# Editing a minibinder against a putative transcriptional regulator

The target is a putative transcriptional regulator, possibly a single domain of it.

Target sequence: MARNIKADTSLNISKLIEYKKLSSDAEFARFVGVSPALVSRWRKRNSYDIDKIVDAFPEVSIPWLLSGEGEMLKADAPIAQTSPENSARPLVSSDRDWVEIPLVPHRAKAGALSGFGDPCWEEDKQTMPVLIDKRLKGDYLLFEVSGDSMDDGTSTAFLDGDVLLCRVLPKSDWQYGIKRRRDTYCVVATEAEGIVLKEVVNHDKATNEITCHSLNSQYKDYSVKLDDVQGIFYVEELIKRRF

Starting binder: SSLQRLFIRLYRVIANKLKNKKDERSKELGKKEIDILTRVEKAKTKEEKEELRKEMKELYKEVKKYEKEKEKEKKQ

Folding the sequences together gives this model.
Amino acid sequence: MARNIKADTSLNISKLIEYKKLSSDAEFARFVGVSPALVSRWRKRNSYDIDKIVDAFPEVSIPWLLSGEGEMLKADAPIAQTSPENSARPLVSSDRDWVEIPLVPHRAKAGALSGFGDPCWEEDKQTMPVLIDKRLKGDYLLFEVSGDSMDDGTSTAFLDGDVLLCRVLPKSDWQYGIKRRRDTYCVVATEAEGIVLKEVVNHDKATNEITCHSLNSQYKDYSVKLDDVQGIFYVEELIKRRF
Amino acid sequence: SSLQRLFIRLYRVIANKLKNKKDERSKELGKKEIDILTRVEKAKTKEEKEELRKEMKELYKEVKKYEKEKEKEKKQ
């Protein structure tokens, strides 16, 4: 009966680092897809996110992660890649695939109704191929930036015509807060403002409002109640910019 | 599908902005689009959805015509 045995997560993290020939907690954090601060917290609190570790190490035994007992690797797990360069394994072509990603509908760019696609018919949707890490989860959309509201004249501006890869934030996740990063750029859909790119600078949990900020100072901040929001999409990557 | 329902919500956002414009023609076009989108959400067969697709395409033609008329009026 091993039901009272609990793994030493700091020891297990160190074993995973050694197994994958990583050089640091920072490299382990990057490999798992979490912050270095979170890994430090895992070691201190003797607790980690099993699902995140298994996503990064599908060959590792869940019983071992929980108890520290038994074999680290699953009995039928594929042989792990053991080359010296695997301690910070680069993304290889087999980890990525070209995926047709649909474009968010937009009619405001060059006239009131100058958009593409029809919400009901897949053959009418405008798509673009994007090279996607097959291990990433979630629903993705492309957004084409329109106008200058996010153009602050700096190297970090979003320019008219930029195409952005965005991740759908399901409504069930909104309760955990919309502002999750220092710079939280979102596509936000509301009847009042349409479908627009903004920085979310605050989420007031008491009023359940988000504050939307334009990087161009000519545009004023506004707040919107999440009950009035039809969709929120996190900006993940600039896919295309024409020079 | 869930992605299709999301796209219908996004098109409804766009149509509501048109419906809320001051001129009567824009309001009419927006109301027509909302009606079509609502009927798409309730449609149960591919045949029903295809007929609604044809209605939407005809609506887009009306919208494009109206936009061209608005552009000509501004140039005068």
């Amino acid at each position: 009966m091993a039901r009272n045995i609990k793994a030493d997560t700091s020891l297990n993290i160190s074993k995973l680092i050694e197994y994958k020939k990583l050089s640091s907690d920072a490299e382990f954090a990057r490999f798992v897809g979490v912050s270095p601060a979170l890994v430090s917290r895992w070691r201190k609190r003797n607790s980690y996110d099993i699902d995140k570790i298994v996503d990064a190490f599908p060959e590792v035994s869940i019983p071992w992660l929980l108890s520290g007992e038994g074999e680290m690797l699953k009995a039928d797990a594929p042989i792990a890649q053991t080359s010296p360069e695997n301690s910070a394994r680069p993304l290889v072509s087999s980890d990525r695939d070209w995926v047709e990603i649909p474009l968010v509908p937009h009619r405001a760019k060059a006239g009131a109704l100058s958009g593409f696609g029809d919400p009901c018919w897949e053959e009418d949707k405008q798509t673009m191929p994007v090279l996607i890490d097959k291990r990433l989860k979630g629903d993705y959309l492309l957004f084409e930036v329109s106008g200058d509201s996010m153009d602050d004249g700096t190297s970090t501006a979003f320019l008219d015509g930029d195409v952005l890869l965005c991740r759908v934030l399901p409504k069930s996740d909104w309760q955990y807060g919309i502002k999750r990063r220092r710079d939280t750029y979102c596509v936000v859909a509301t009847e009042a403002e349409g479908i627009v790119l903004k920085e979310v600078v605050n989420h007031d949990k008491a009023t359940n409002e988000i504050t939307c900020h334009s990087l161009n100072s000519q545009y004023k901040d506004y707040s919107v109640k999440l009950d009035d929001v039809q969709g929120i999409f996190y900006v993940e990557e600039l896919i295309k910019r024409r020079f | 599908s869930s992605l299709q329902r999301l796209f219908i919500r996004l098109y409804r956002v766009i149509a509501n902005k048109l419906k809320n414009k001051k001129d009567e023609r824009s309001k009419e076009l927006g109301k027509k689009e909302i009606d079509i989108l609502t009927r798409v959400e309730k449609a149960k067969t591919k045949e029903e959805k295809e007929e609604l697709r044809k209605e939407m395409k005809e609506l887009y033609k009306e919208v494009k015509k109206y936009e061209k008329e608005k552009e000509k009026e501004k140039k005068q």

All structures here are predicted, and every verdict on binding is computed from them rather than measured.

## Round 1

The edits are p.Arg9Tyr + p.Glu67Lys. Binder Arg9, in helix 1, hydrogen-bonds to the backbone of target Gln230. Binder Glu67, in helix 3, rests against target Leu113 and hydrogen-bonds to its backbone.

The predicted call is much worse, so the starting binder remains the parent sequence. The variant has no reliable placement on the target. A rigid ring and a reversed charge could each disrupt a hydrogen bond, but their effects cannot be separated.

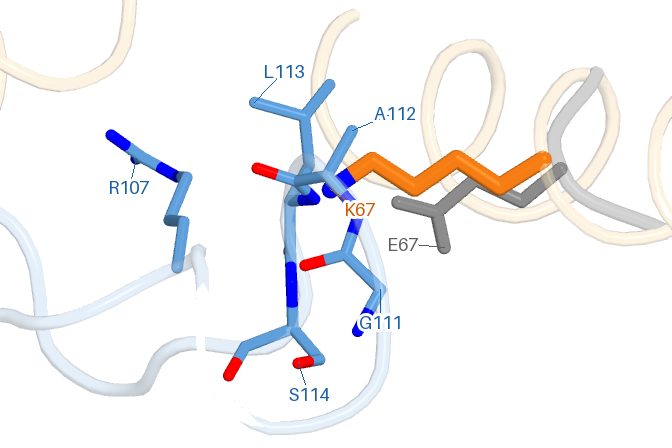
The p.Glu67Lys edit overlaid on the parent's pose near target Arg107 and Leu113, with the old side chain gray, the new one orange and target residues blue. Throughout, dashed lines are the polar contacts of just the one model drawn; a bond that most other predictions lack is treated as absent in the text.

## Round 2

Next comes p.Ile8Phe + p.Ile14Leu, both in helix 1. Binder Ile8 makes no lasting contact, while Ile14 lies against target Pro105 and Ile195.

With these edits in place, the binder is predicted to bind far less well, and the parent sequence stays. No dependable complex emerges. Leucine branches farther from the backbone than isoleucine and may fit this patch poorly, though Phe8 could also be responsible.

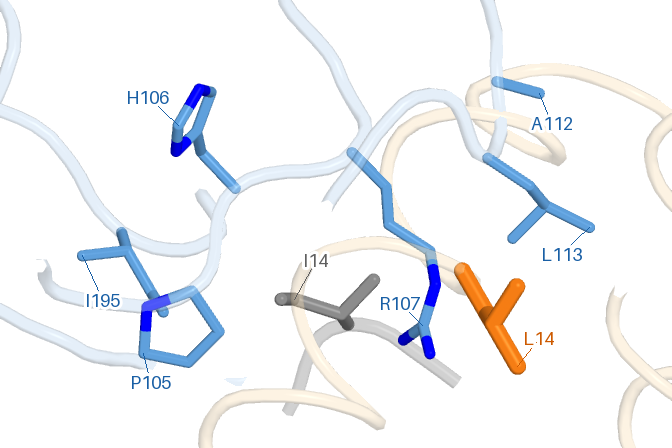
The p.Ile14Leu edit overlaid on the parent's pose near target Pro105, His106 and Ile195.

## Round 3

This round tries p.Leu6Phe + p.Lys21Arg + p.Glu50Lys. Binder Leu6 meets target Val168 and Phe233, and the loop residue Lys21 has no regular partner. Binder Glu50, in helix 3, sits near the like-charged target Glu123.

In silico, the trio should lower affinity sharply, and it is dropped. The binder's position becomes uncertain. Lys50 ought to relieve charge repulsion, so one possibility is that crowding by Phe6 outweighs any benefit.

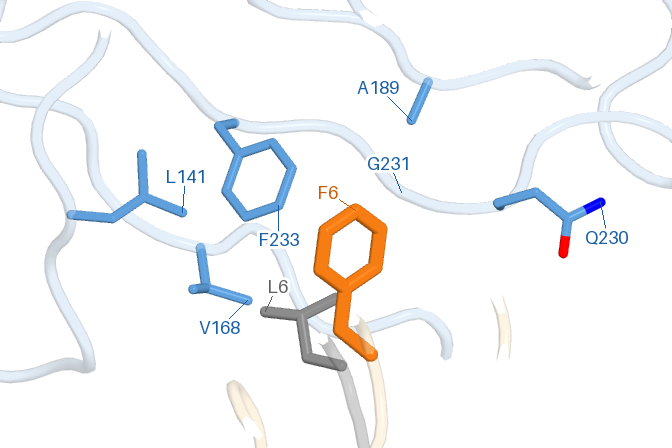
The p.Leu6Phe edit beside target Leu141, Val168 and Phe233.

## Round 4

Helix 1 receives p.Gln4Glu + p.Val13Phe + p.Lys17Val. Binder Gln4 grazes target Cys120, and Lys17 leans on target Glu193. Binder Val13 nestles among target Thr190, Gly194, Ile195 and Gln230.

Incorporating these edits is expected to reduce affinity greatly, so the parent sequence is kept. No convincing pose is found. A hollow that suits valine may be too small for phenylalanine, although that edit is not tested alone.

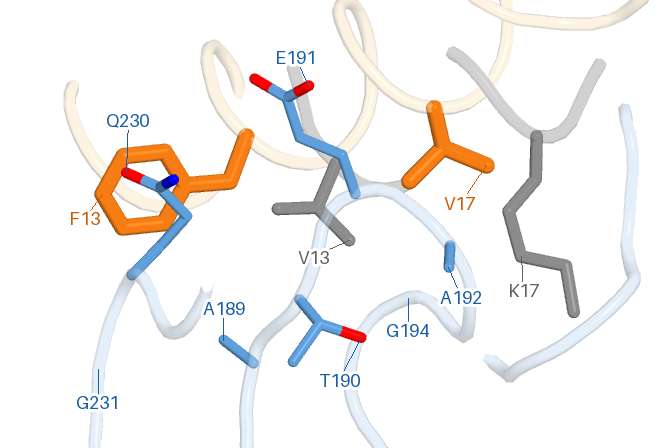
The p.Val13Phe and p.Lys17Val edits near target Thr190, Glu191, Gly194 and Gln230.

## Round 5

The pair is p.Gln4Glu + p.Tyr11Phe. Binder Gln4 only brushes target Cys120, whereas Tyr11 spreads across target Pro105, Gly117, Asp118 and Pro119.

The computed call is worse, and neither edit is kept. Glu4 reaches target Trp121, but Phe11 loses target Asp118 and Pro119, and binder Ile14 leaves target Pro105. The tyrosine hydroxyl may suit this partly polar loop, or the added negative charge may be unwelcome near the target's acidic residues.

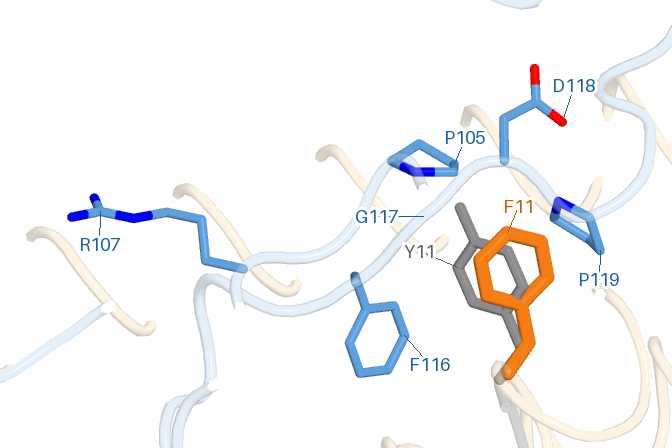
The p.Tyr11Phe edit beside target Pro105, Gly117, Asp118 and Pro119.

## Round 6

The edits are p.Ser2Leu + p.Glu33Asn. Neither binder Ser2, in helix 1, nor Glu33, in helix 2, touches the target consistently.

This variant is predicted to bind much more weakly and is set aside. It finds no trustworthy pose, which the parent's contacts do not explain. Asparagine's lower helix propensity might contribute.

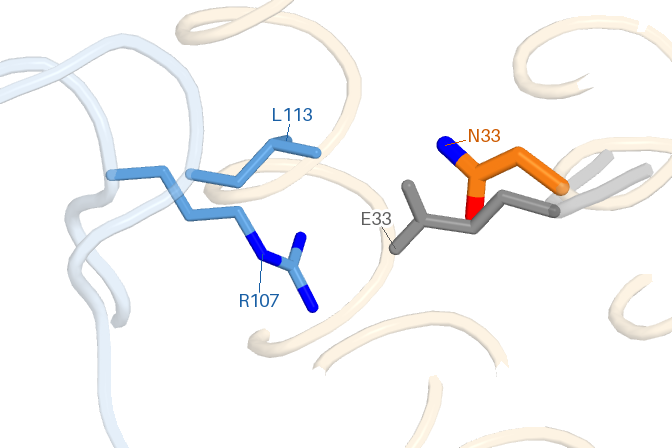
The p.Glu33Asn edit overlaid on the parent's pose near target Arg107 and Leu113.

## Round 7

Here the edits are p.Gln4Arg + p.Arg9Lys. Binder Gln4 skims target Cys120, and Arg9 hydrogen-bonds to the backbone of target Gln230.

In silico, the pair should lower affinity steeply, leaving the parent sequence unchanged. The complex cannot be modelled with confidence. Lysine keeps the charge at position 9 but may miss the hydrogen bond, and arginine may be too bulky at position 4.

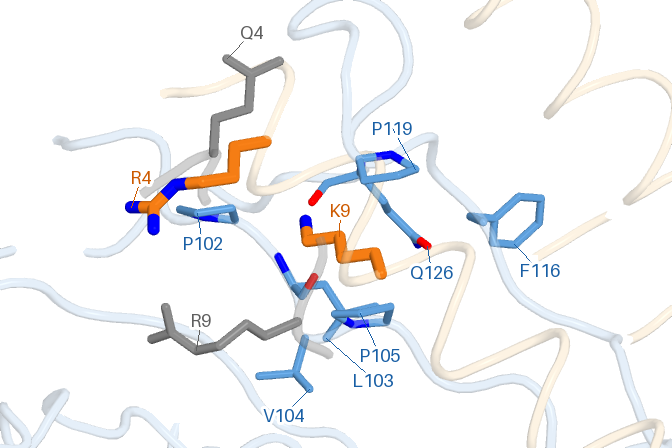
The p.Gln4Arg and p.Arg9Lys edits overlaid on the parent's pose, with target Pro102, Pro105, Phe116 and Pro119.

## Round 8

This round combines p.Leu10Gln + p.Tyr11Val + p.Arg53Val. Binder Leu10 contacts target Val104, Ile195 and Phe233, and Tyr11 covers target Pro105 and Gly117 through Pro119. Binder Arg53, in helix 3, lies on target Trp121 and forms salt bridges with target Glu123 and Asp124.

Incorporating the set is predicted to reduce affinity severely, and it is discarded. No clear binding mode survives. Putting an amide into a hydrophobic patch, removing a ring and deleting a paired charge are all plausible causes.

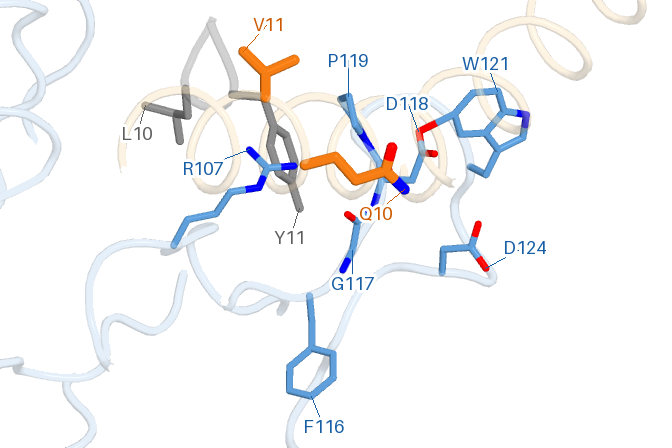
The p.Tyr11Val and p.Leu10Gln edits overlaid on the parent's pose, with target Phe116, Asp118, Pro119 and Trp121.

## Round 9

The edits are p.Lys17Gln + p.Tyr60Asn. Binder Lys17 rests on target Glu193, while Tyr60, in helix 3, has no steady partner.

The predicted call is better, and this variant becomes the parent sequence. Gln17 hydrogen-bonds to the backbone of target Glu191 and fits against target Gly194. Asn60 just reaches target Leu113, and binder Arg9 adds packing on target Gln230. An amide gripping the loop backbone is a likely benefit, though Asn60 may share the credit.

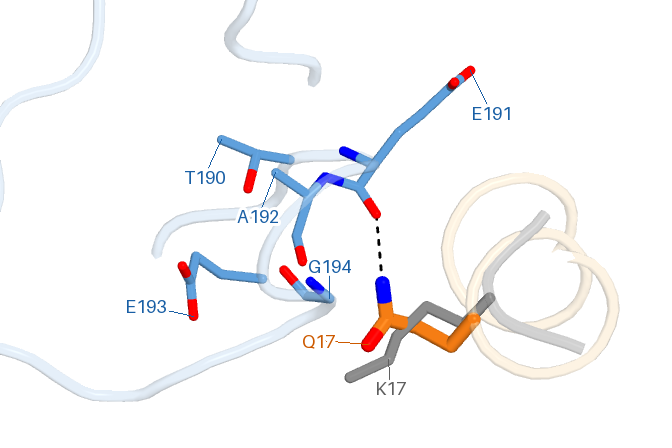
The p.Lys17Gln edit beside target Glu191, Glu193 and Gly194.

## Round 10

The single edit is p.Arg9Gln. Binder Arg9 lies along target Gln230 and hydrogen-bonds to its backbone.

With glutamine in place, the binder is predicted to bind about the same, so Arg9 stays. Gln9 only grazes target Lys171 and Gln230. Binder Asn60 gains a hydrogen bond to the backbone of target Leu113, while binder Arg53 loses its salt bridge to target Glu123. Arg9's hydrogen bond thus seems dispensable here, making its loss a weaker explanation for rounds 1 and 7.

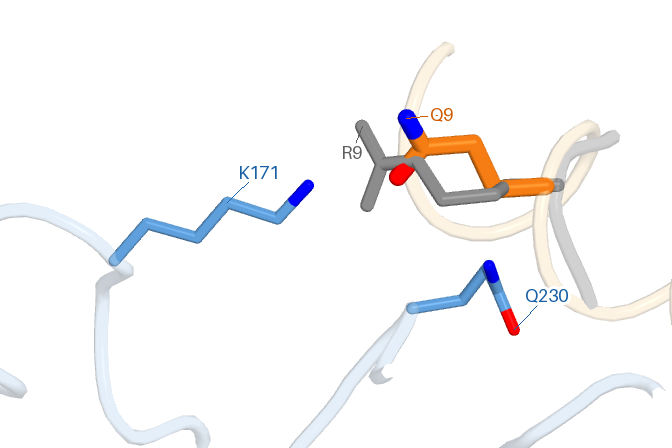
The p.Arg9Gln edit beside target Lys171 and Gln230.

## Round 11

Helix 1 takes p.Arg5Leu + p.Asn16Val + p.Asn20Lys. Binder Arg5 has no lasting contact. Binder Asn16 packs against and hydrogen-bonds to target Glu191, which Asn20 scarcely reaches.

In silico, these edits should lower affinity, and the parent sequence stands. Leu5 stays clear of the target, Val16 keeps only the packing, and Lys20 hydrogen-bonds to the backbone of target Glu191 and Ala192. The binder shifts, and its Phe7 and Leu10 leave target Val104. The new polar contacts may come at the expense of hydrophobic fit.

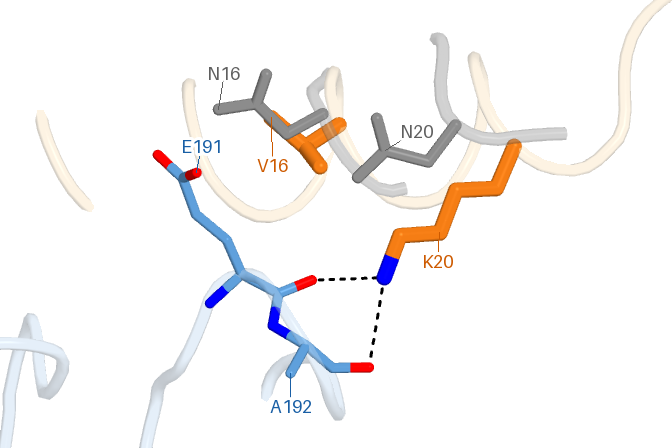
The p.Asn16Val and p.Asn20Lys edits near target Glu191 and Ala192.

## Round 12

Next is p.Ala15Tyr + p.Glu67Leu. In the current parent sequence, binder Ala15 brushes target Arg107, and Glu67 lies against target Gly111.

Incorporating both is expected to reduce affinity substantially, so neither is retained. The model cannot place the binder reliably. Tyrosine may overfill the space around position 15, or position 67 may need its acidic group.

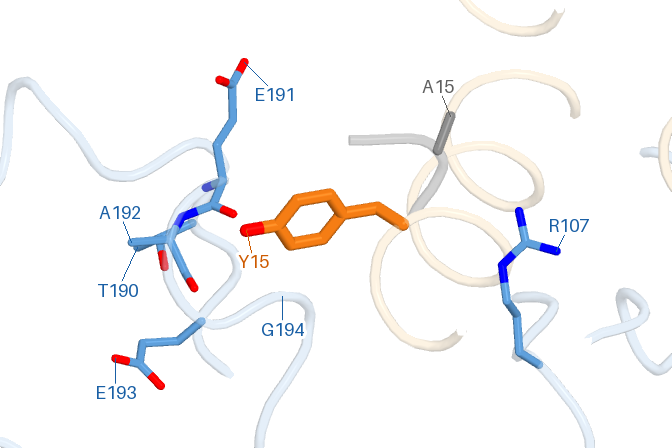
The p.Ala15Tyr edit overlaid on the parent's pose, with target Arg107 and Thr190 through Gly194.

## Round 13

The lone edit is p.Gln4Gly. Binder Gln4 now hydrogen-bonds to the backbone of target Cys120.

The computed call is better, and Gly4 joins the parent sequence. Glycine makes no steady contact itself. Instead, binder Leu10 trades target Val104 for Pro105, Ile14 gains target His106, and Asn60 hydrogen-bonds to the backbone of target Leu113. Removing the side chain may let the helix settle more favorably, consistent with the poor showing of variants carrying glutamate or arginine here.

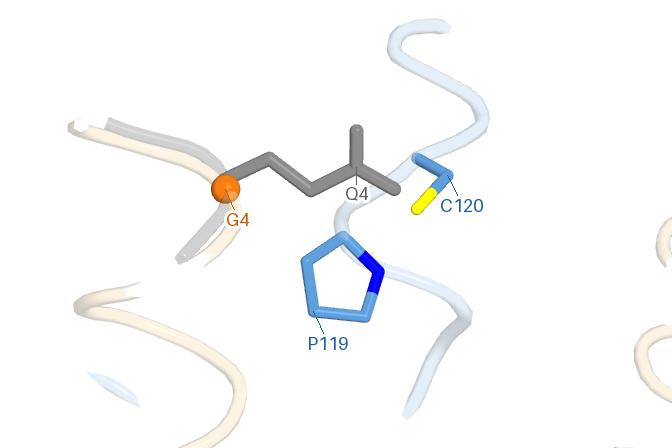
The p.Gln4Gly edit near target Pro119 and Cys120.

## Round 14

The pair is p.Phe7Leu + p.Glu33Leu. Binder Phe7 contacts target Pro102, Pro105, Lys125 and Leu141, and Glu33 now forms a salt bridge with target Arg107.

With these edits, the binder is predicted to bind less well, and the parent sequence is kept. Leu7 holds only target Leu141, while Leu33 turns to target Leu113. Binder Leu18 also loses target Arg107. The missing salt bridge, the thinner packing at position 7, or both may account for the decline.

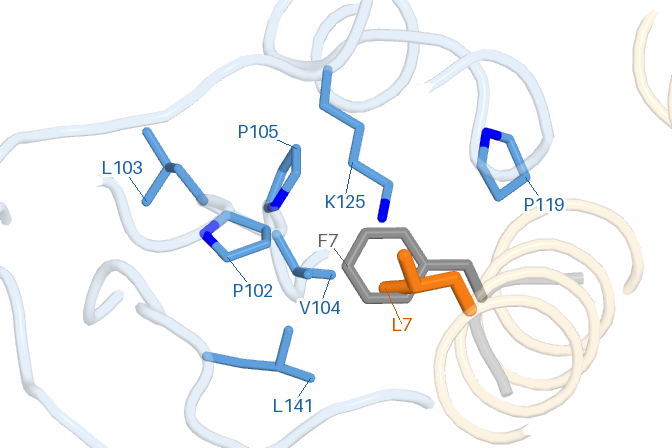
The p.Phe7Leu edit among target Pro102, Pro105, Lys125 and Leu141.

## Round 15

The edits are p.Arg12Lys + p.Val40Ala. Binder Arg12, in helix 1, lightly touches target Glu191, and Val40, in helix 2, grazes target Asp118.

In silico, they should lower affinity, and both are dropped. Lys12 has no regular partner, Ala40 meets target Trp121, and binder Asn60 loses its hydrogen bond to target Leu113. These modest changes do not clearly explain the result.

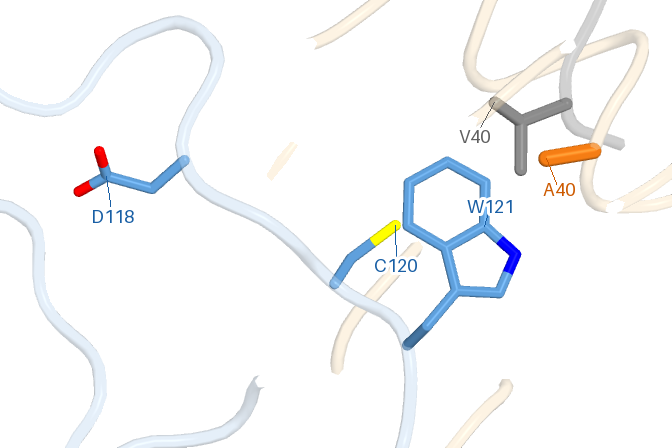
The p.Val40Ala edit near target Asp118, Cys120 and Trp121.

## Round 16

Now p.Val40Ala is made alone, shortening the binder side chain that skims target Asp118.

Incorporating it is predicted to reduce affinity greatly, so Val40 stays. Ala40 hardly reaches target Trp121. Farther away, binder Ile14 loses target His106 and Arg107, and binder Leu18 also leaves that arginine. Valine may therefore help position the helices despite its slight direct contact. Why the penalty is smaller alongside Lys12 is unclear.

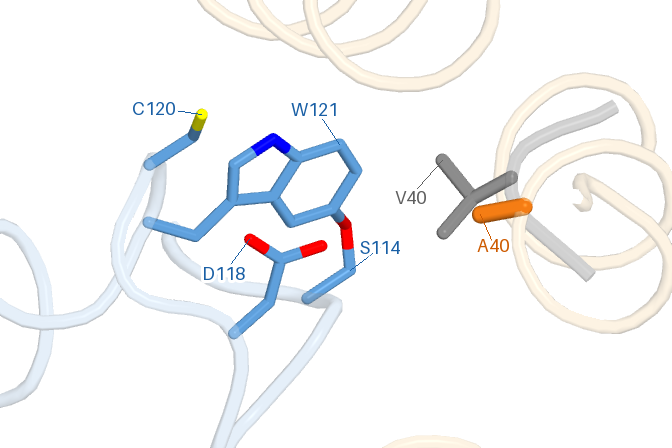
The p.Val40Ala edit near target Ser114, Asp118, Cys120 and Trp121.

## Round 17

Helix 2 receives p.Glu33Val + p.Leu37Met. Binder Glu33 pairs with target Arg107, and Leu37 rests on target Phe116.

The predicted call is worse, and the parent sequence holds. Val33 merely brushes target Leu113, and Met37 makes no lasting contact. The pose moves, taking binder Phe7 and Leu10 off target Pro105. Every variant lacking Glu33 has fared worse, suggesting that its charge matters, although it is never edited alone.

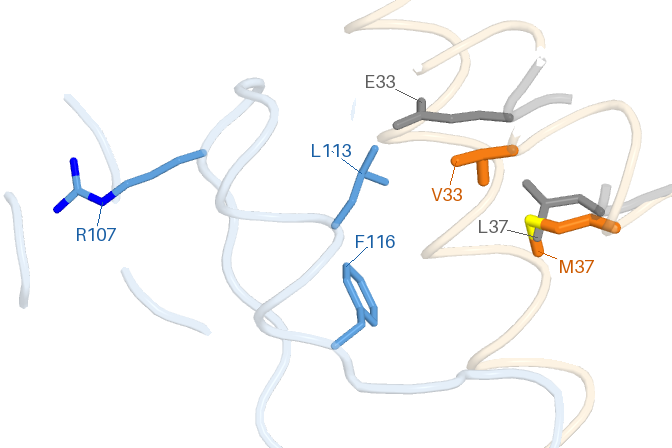
The p.Glu33Val and p.Leu37Met edits near target Arg107, Leu113 and Phe116.

## Round 18

The edits are p.Leu3Met + p.Phe7Leu + p.Asn16Val. Binder Leu3 grazes target Lys125 and Leu141, while Phe7 contacts both, along with target Pro102 and Pro105. Binder Asn16 packs against and hydrogen-bonds to target Glu191.

With this trio, the binder is predicted to bind better, and it becomes the parent sequence. Met3 reaches target Pro102, Asp139 and Leu141, Leu7 keeps target Pro105 and Lys125, and Val16 stays against target Glu191. The pose shifts, adding a hydrogen bond from binder Ser1 to target Glu122 and a salt bridge from binder Lys64 to target Asp118.

Flexible methionine seems to cover surface that the smaller Leu7 vacates, though no edit is isolated. Leu7 and Val16 each appeared in an earlier losing variant, so their value probably depends on the accompanying edits.

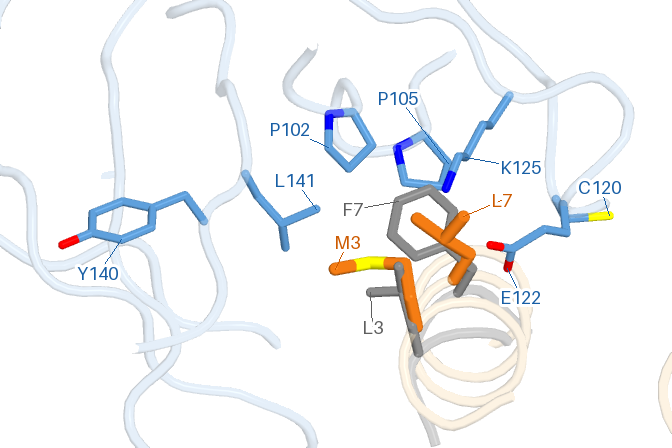
The p.Phe7Leu and p.Leu3Met edits among target Pro102, Pro105, Lys125 and Leu141.

## The best design

The round 18 variant is the best overall, carrying p.Leu3Met + p.Gln4Gly + p.Phe7Leu + p.Asn16Val + p.Lys17Gln + p.Tyr60Asn. It is predicted to bind far better than the starting binder, with a confidently modelled interface.

Final binder: SSMGRLLIRLYRVIAVQLKNKKDERSKELGKKEIDILTRVEKAKTKEEKEELRKEMKELNKEVKKYEKEKEKEKKQ

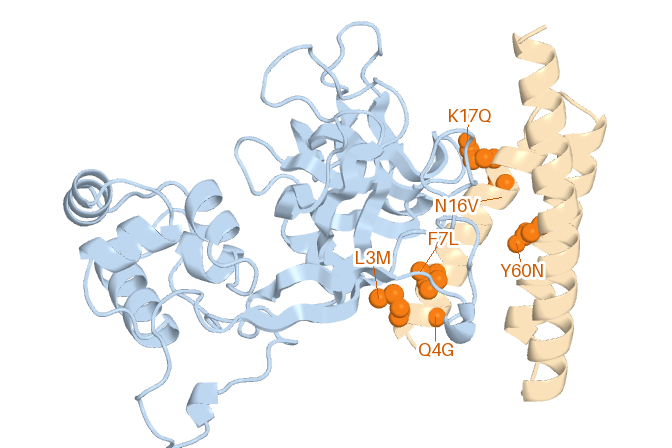
The whole final complex, with the target pale blue, the binder pale orange and side chains that differ from the start as orange spheres.

## What the predictions favor

The predictions favor a hydrophobic stripe of moderately sized side chains along binder helix 1. Met3 and Leu7 share the target surface around Pro102, Pro105 and Leu141. Binder Leu6 and Leu10 cover target Phe233, while binder Val13 and Ile14 meet target Ile195. Beside this stripe, the preferred binder residues are glycine at 4, tyrosine at 11 near target Cys120, and glutamine at 17 to hydrogen-bond with the backbone of target Glu191. Position 9 accepts arginine or glutamine.

The other helices supply complementary charges. Binder Glu33 and Glu67 pair with target Arg107, binder Arg53 and Lys57 with target Asp124, and binder Lys64 with target Asp118. Binder Val40, Arg53 and Met56 lie against target Trp121.

The clearest edit to avoid is shrinking binder Val40 to alanine. Evidence from combined edits also argues against aromatic rings at binder positions 6, 13 and 15, a polar residue at 10, and removing the acids at 33 and 67.